# Design review: a minibinder for a DUF4258 domain-containing protein

The starting design was a helical minibinder of 94 residues, modelled against a DUF4258 domain-containing protein from Desulfonatronovibrionaceae.

Target sequence: MNTLVKMQEALEKRNIIWRRHVLSRMLERNISRDDVFNAIQDGEIIESYPEDKPYPSYLISGFSGNKRIHVVASWDDGAQAVYIITAYIPDEDHFQENGIARKARQ

Starting design: SPLEQVKYIKKELDKLIDKYENGEISAEDFYDDIEALVYELQKEFPSPVIDRFLSLLLFAIEDNSNSLKDEDIEILIEIIRDYTDNELKRLENQ

Here is the predicted structure of the unmutated complex.
Amino acid sequence: MNTLVKMQEALEKRNIIWRRHVLSRMLERNISRDDVFNAIQDGEIIESYPEDKPYPSYLISGFSGNKRIHVVASWDDGAQAVYIITAYIPDEDHFQENGIARKARQ
Amino acid sequence: SPLEQVKYIKKELDKLIDKYENGEISAEDFYDDIEALVYELQKEFPSPVIDRFLSLLLFAIEDNSNSLKDEDIEILIEIIRDYTDNELKRLENQ
């Protein structure tokens, strides 16, 4: 069975884990829990991190309305549970584009 | 590059770990300081690759922050080092 399908089934059973730090980052980024749910239900895995610990992670790209959402989710196969690691909007780049902040710490 | 960024992050984490291991900060201060450091690093390095990695560290910190026993803090330190080394290996193999 496709790992994405397993995650989608887990979402329907409410076997999904949210942590405070993730919810805070989502709020800063104007991403709701429904946005993440929609992105996973209609999305696709575009990258995999099989060596992530404690569970493998997957980058899922999907839509909520007209917003493209990227969700990184870990899959706990033993518990059949999804952990939301992070979520962001890839088309509206909010990241620093230069290295000034990083170089200033050198 | 993401590889250079994780190398820098490792150095910053190791500096704080050394302070704890040298007795310069308490067990309670270590939990607060390592969490604050990771949040600061997320602001400094907002790229998706680094965001995933640092969020995984925050999960580990939250899961291991309910004890002030040195043996439990040493377990968290080993987890942090293991996660960081794993990410370096992944980036080196790309």
């Amino acid at each position: 069975m496709n790992t994405l399908v397993k995650m989608q089934e887990a979402l329907e059973k409410r076997n999904i884990i949210w942590r405070r730090h993730v919810l805070s980052r989502m709020l800063e980024r104007n991403i709701s829990r429904d946005d993440v749910f929609n992105a996973i239900q209609d999305g696709e895995i575009i990258e995999s991190y099989p060596e992530d610990k404690p569970y493998p992670s997957y980058l899922i790209s999907g839509f909520s309305g007209n917003k493209r959402i990227h969700v990184v989710a870990s899959w706990d196969d033993g518990a059949q549970a999804v952990y939301i690691i992070t979520a962001y909007i890839p088309d509206e780049d909010h990241f620093q584009e230069n290295g000034i902040a990083r170089k200033a710490r050198q | 590059s993401p590889l250079e960024q994780v190398k820098y992050i490792k150095k910053e984490l190791d500096k704080l770990i050394d302070k704890y291991e040298n007795g310069e900060i308490s067990a309670e201060d270590f939990y607060d300081d390592i969490e604050a450091l990771v949040y600061e690093l997320q602001k400094e390095f907002p790229s998706p690759v680094i965001d995933r990695f640092l969020s995984l560290l925050l999960f580990a910190i939250e899961d291991n922050s309910n004890s002030l026993k040195d043996e439990d803090i040493e377990i968290l330190i080993e987890i942090i080092r293991d996660y960081t080394d794993n990410e370096l290996k992944r980036l080196e193999n790309q």

All structures and binding effects here are model predictions, and experiments might show otherwise.

The binder laid its third helix across the target, with P48 against target Y88 and F95, and F59 against a patch including target H21 and I85. Binder D51 paired with target R25 and R29, R52 with target D52, and E62 and D63 with target R19. Alongside, the second helix met target H21 and R25, while the fourth reached the target's loop around K53.

## E40->D

Binder E40, in the second helix, had no steady contact with the target. With the substitution applied, predicted binding stayed about flat. The aspartate found no partner either, as might be expected from shortening an unengaged side chain without changing its charge. The starting sequence remained the working design.

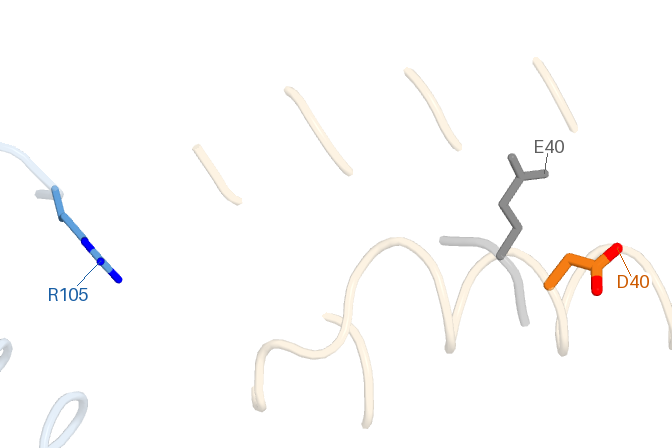
E40->D near target R105, with the old side chain in gray, the new one in orange and target residues in blue. In every panel, a dashed line is a polar contact in that particular model; the text counts only contacts that most of the models share.

## Q42->E + E44->D + R52->K

Binder Q42 hydrogen-bonded to target R25, and E44 had no regular partner. Binder R52 lay against target Y49 and V72 and formed a salt bridge with target D52. Predicted binding was greatly diminished by this candidate, which could not be placed reliably on the target. Lysine lacks arginine's broad, flat tip and may have suited that site poorly, but no single substitution could be blamed.

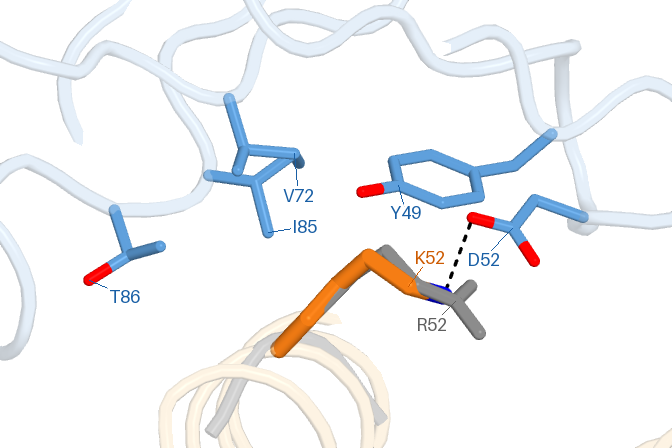
R52->K, with target Y49, D52 and V72.

## F59->G

Binder F59, in the third helix, rested against target R19, H21, V22, Y83 and I85. Removing its side chain gave a better predicted binder, which became the working design.

The binder shifted, and the backbone of G59 hydrogen-bonded to target H21. Binder E62 traded its salt bridge with target R19 for a hydrogen bond to the backbone of target R20, while binder Y83 lost its bond to the target K53 backbone. Glycine usually costs helix stability, but here the ring may have obstructed a closer fit.

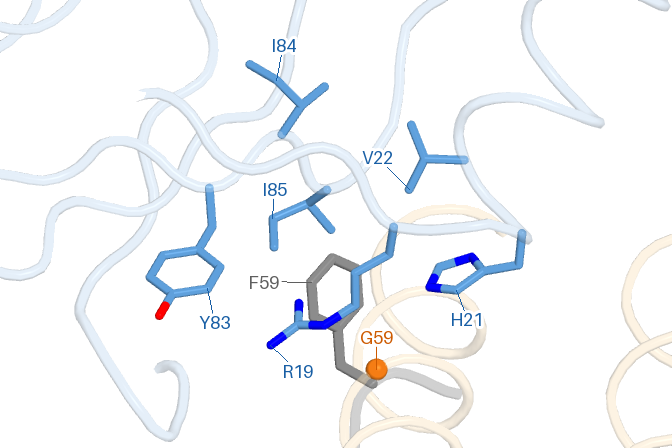
F59->G, with target R19, H21, V22, Y83 and I85.

## E21->N + Y83->R + N86->I

Binder E21, in the first helix, made no lasting contact. In the fourth, Y83 leaned on target K53 and N86 hydrogen-bonded to the backbone of target E51. Relative to the working design, predicted binding improved, and all three substitutions were carried forward.

Binder R83 touched target K53 and hydrogen-bonded to its backbone, while I86 settled against target E51 and K53, whose side-chain stems offer some nonpolar surface. Binder N21 stayed unengaged. A better fit to this loop seemed likely, though the credit could not be divided.

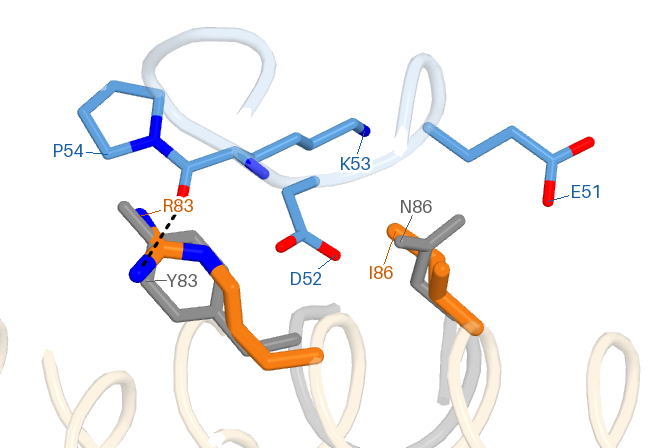
N86->I + Y83->R, with target E51, D52, K53 and P54.

## R83->L

Binder R83 both touched target K53 and hydrogen-bonded to its backbone. With leucine there, the model suggested that binding would be compromised. Leucine kept the packing, but its side chain cannot donate a hydrogen bond, which may have accounted for the decline in this pose. Arginine was retained.

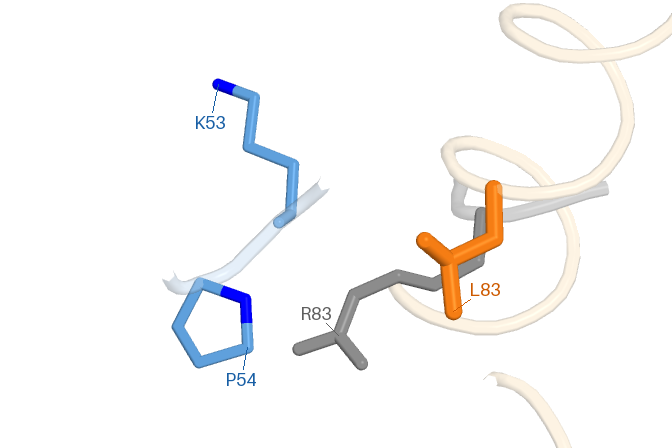
R83->L, with target K53 and P54.

## D51->N + E62->Q

Binder D51 formed a salt bridge with target R29 and a hydrogen bond with target T86. At the other end of the third helix, E62 lay against target R20 and H21 and hydrogen-bonded to their backbone. When both acids became amides, predicted binding went down sharply.

Binder N51 still bonded to target T86 and Q62 to target H21, but the salt bridge and the R20 contacts were gone. This arginine-rich surface probably preferred negative charge, although neither position was tested separately.

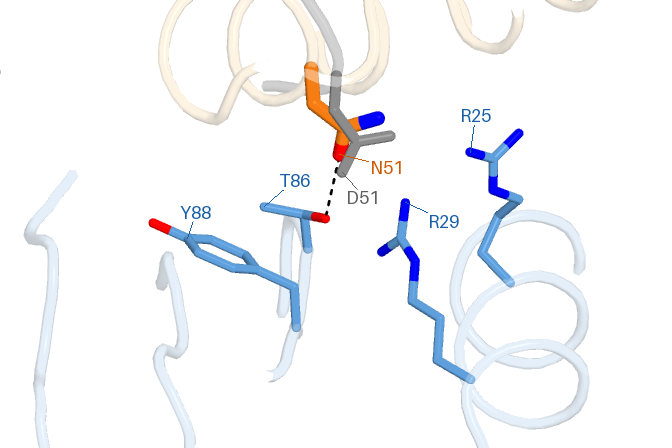
D51->N, with target R25, R29, T86 and Y88.

## E62->T + R83->Y

This candidate altered two binder residues that gripped target backbone, E62 at R20 and H21, and R83 at K53. Predicted binding was severely diminished, and no dependable pose emerged. Tyrosine had occupied position 83 in earlier bound models, so suspicion fell more on the short, uncharged threonine, without settling the matter.

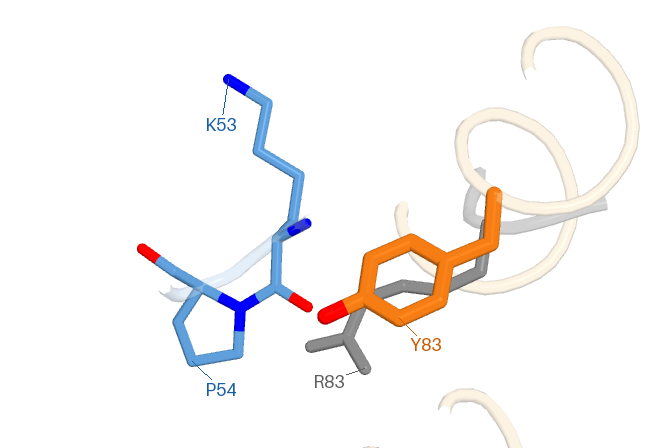
R83->Y, with target K53 and P54.

## L58->V + E62->Y

Binder L58 rested on target H21, a helical turn away from E62 and its bonds to the R20 and H21 backbone. The pair of substitutions made a far worse predicted binder.

Binder V58 still reached target H21, but Y62 only grazed target R19. Loss of the glutamate's hydrogen bonds was a plausible cause, though valine, a poorer helix former than leucine, may have contributed.

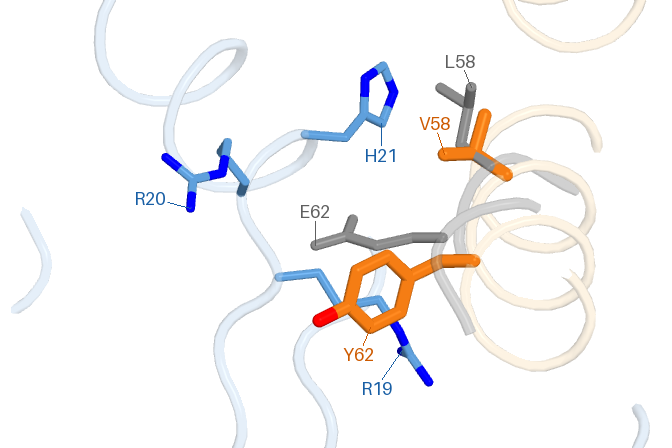
E62->Y + L58->V, with target R19, R20 and H21.

## S55->W

Binder S55 sat in the middle of the third helix, against target I85. Compared with the working design, predicted binding deteriorated greatly.

The tryptophan reached target H21, V22, R25 and T86, but its neighbors lost ground. Binder D51 no longer packed against target T86, L58 left target H21, and E62 lost its bond to the H21 backbone. The ring probably wedged apart surfaces that had fitted closely around serine.

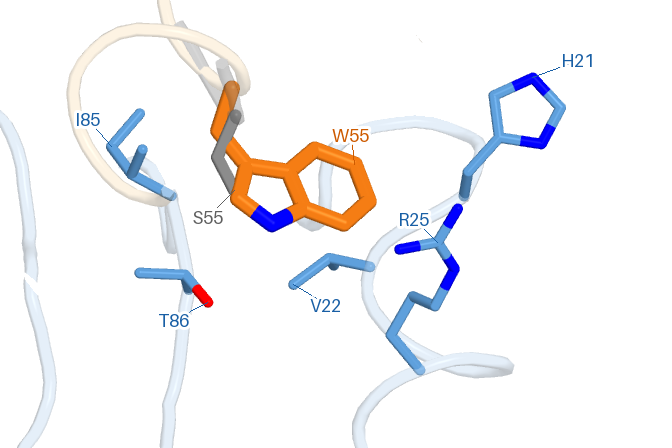
S55->W, with target H21, V22, R25, I85 and T86.

## Y39->W + S65->E

Binder Y39, in the second helix, lay against target R25, while S65, in the loop after the third helix, had no steady partner. With both replaced, binding was predicted to improve, and this candidate became the working design.

Binder W39 spanned target H21 and R25 and made a backbone hydrogen bond to R25, which binder Q42 also engaged again. Binder E65 formed a salt bridge with target R20. The broader ring and the added charge both appeared to suit this basic stretch, and either could have driven the gain.

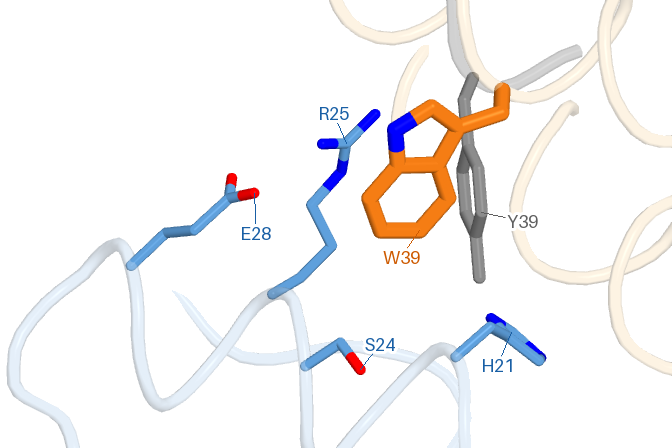
Y39->W, with target H21, S24, R25 and E28.

## W39->M + R83->Y

Binder W39 covered target H21 and R25, whereas R83 by now only brushed target K53 and P54. Once the substitutions were applied, predicted binding went down.

Binder Y83 touched target K53 and hydrogen-bonded to its backbone, but M39 held no steady contact. Binder S47 and P48 also slipped from target H94 and F95, respectively. Since position 83 had gained contact, the missing ring at 39 seemed the likelier cause.

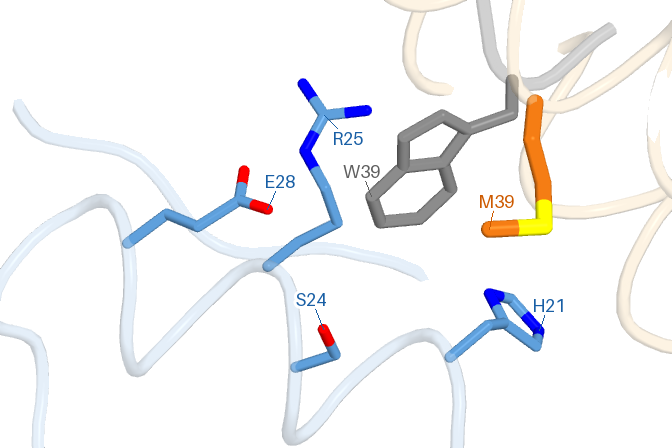
W39->M, with target H21, S24, R25 and E28.

## R52->V + L58->N

Binder R52 lay on target Y49 and V72 while pairing with target D52, and L58 rested on target H21. Predicted binding was greatly diminished, leaving no trustworthy pose to inspect. Valine has neither arginine's reach nor its charge, and asparagine offers less nonpolar surface than leucine, so either might have been responsible.

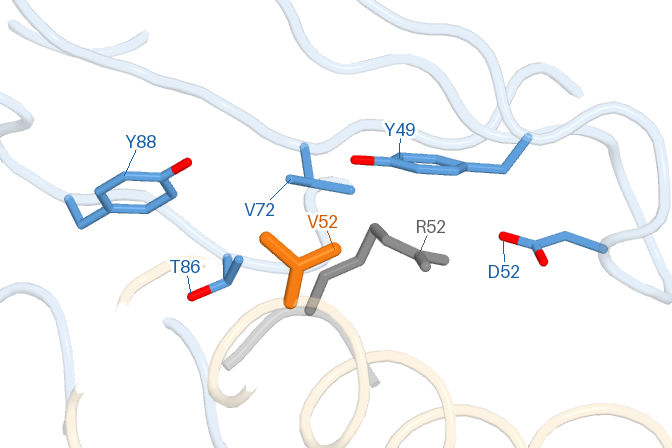
R52->V, with target Y49, D52 and V72.

## W39->K + N66->D

Binder W39 lay across target H21 and R25, and the loop residue N66 made no steady contact. The result was a worse predicted binder.

Neither new residue engaged the target, and binder Q42 lost its hydrogen bond to target R25, although binder D51 gained a salt bridge there. Lysine probably made a poor replacement for a flat ring beside a positively charged arginine.

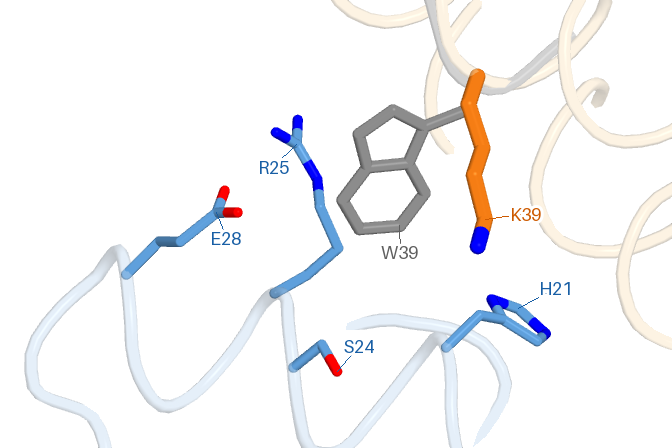
W39->K, with target H21, S24, R25 and E28.

## D51->F

Binder D51 paired with target R29 and both touched and hydrogen-bonded to target T86. Against the working design, predicted binding deteriorated drastically, and the model found no convincing pose. Phenylalanine can supply neither the charge nor the hydrogen bond, and its bulk may also have crowded this polar site.

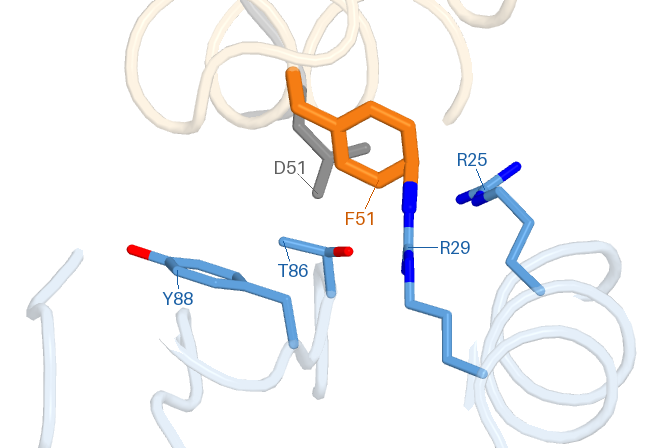
D51->F, with target R25, R29, T86 and Y88.

## W39->K

Here binder W39, the ring over target H21 and R25, was replaced on its own. The prediction was that binding would be compromised. Lysine again found no steady partner, and binder Q42 again lost its bond to target R25. This substitution was thus enough to lower predicted binding without N66->D and, like the methionine result, pointed to the value of the aromatic surface.

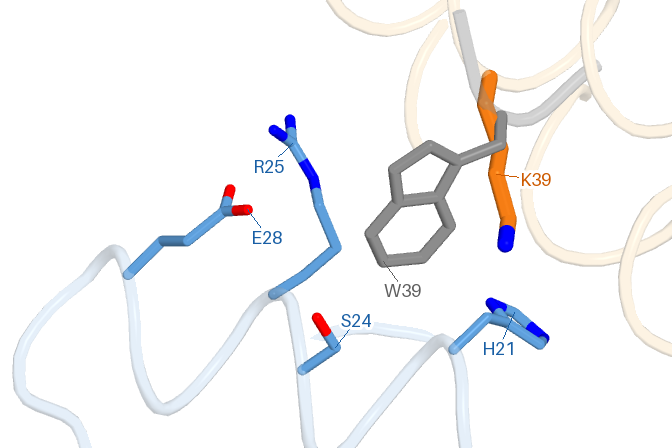
W39->K, with target H21, S24, R25 and E28.

## D51->N + D63->S + E65->K

Binder D51, D63 and E65 formed salt bridges with target R29, R19 and R20, respectively. With all three replaced, predicted binding went down steeply.

Binder N51 still hydrogen-bonded to target R29 and T86, but S63 hardly reached target R19, and K65 put a positive charge beside target R20. The combined loss of charge pairing was the likely explanation, with each position's share unknown.

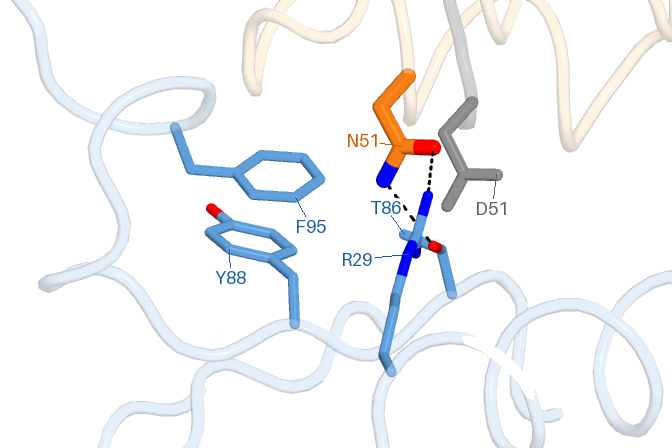
D51->N, with target R29, T86, Y88 and F95.

## The final design

The best design overall was the candidate that introduced Y39->W + S65->E, building on F59->G and E21->N + Y83->R + N86->I. It was predicted to bind far better than the starting design, with a confidently modelled interface.

Final sequence: SPLEQVKYIKKELDKLIDKYNNGEISAEDFYDDIEALVWELQKEFPSPVIDRFLSLLLGAIEDNENSLKDEDIEILIEIIRDRTDIELKRLENQ

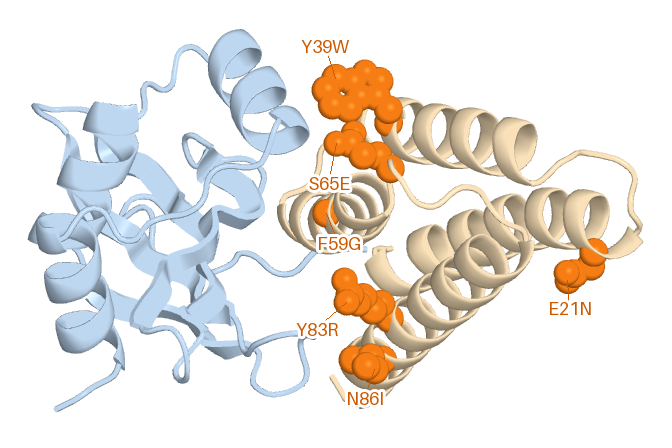
The whole final complex, with the target in pale blue, the binder in pale orange and the side chains that differ from the start as orange spheres.

## What the predictions favored

The predictions favored acids facing the target's arginines: binder D51 at target R29 and T86, E62 and E65 at target R20, and D63 at target R19. Every candidate that replaced D51 or E62 was predicted to bind far worse, though only D51->F was tested alone. The reverse pairing, binder R52 against target D52, Y49 and V72, also appeared worth keeping, on the evidence of combined substitutions.

The middle of the third helix appeared to need small residues, with serine at binder position 55 and glycine at 59 both preferred to large rings. Aromatic bulk was favored at binder position 39, where tryptophan covered target H21 and R25, with L58 also resting on H21. At the target's K53 loop, binder I86 provided packing. Arginine beat leucine at binder position 83, but its contact was marginal in the final model.

The substitutions to avoid, by these predictions, were those that removed or reversed the paired charges, put large rings at binder positions 51, 55 or 59, or exchanged the ring at 39 for a flexible chain.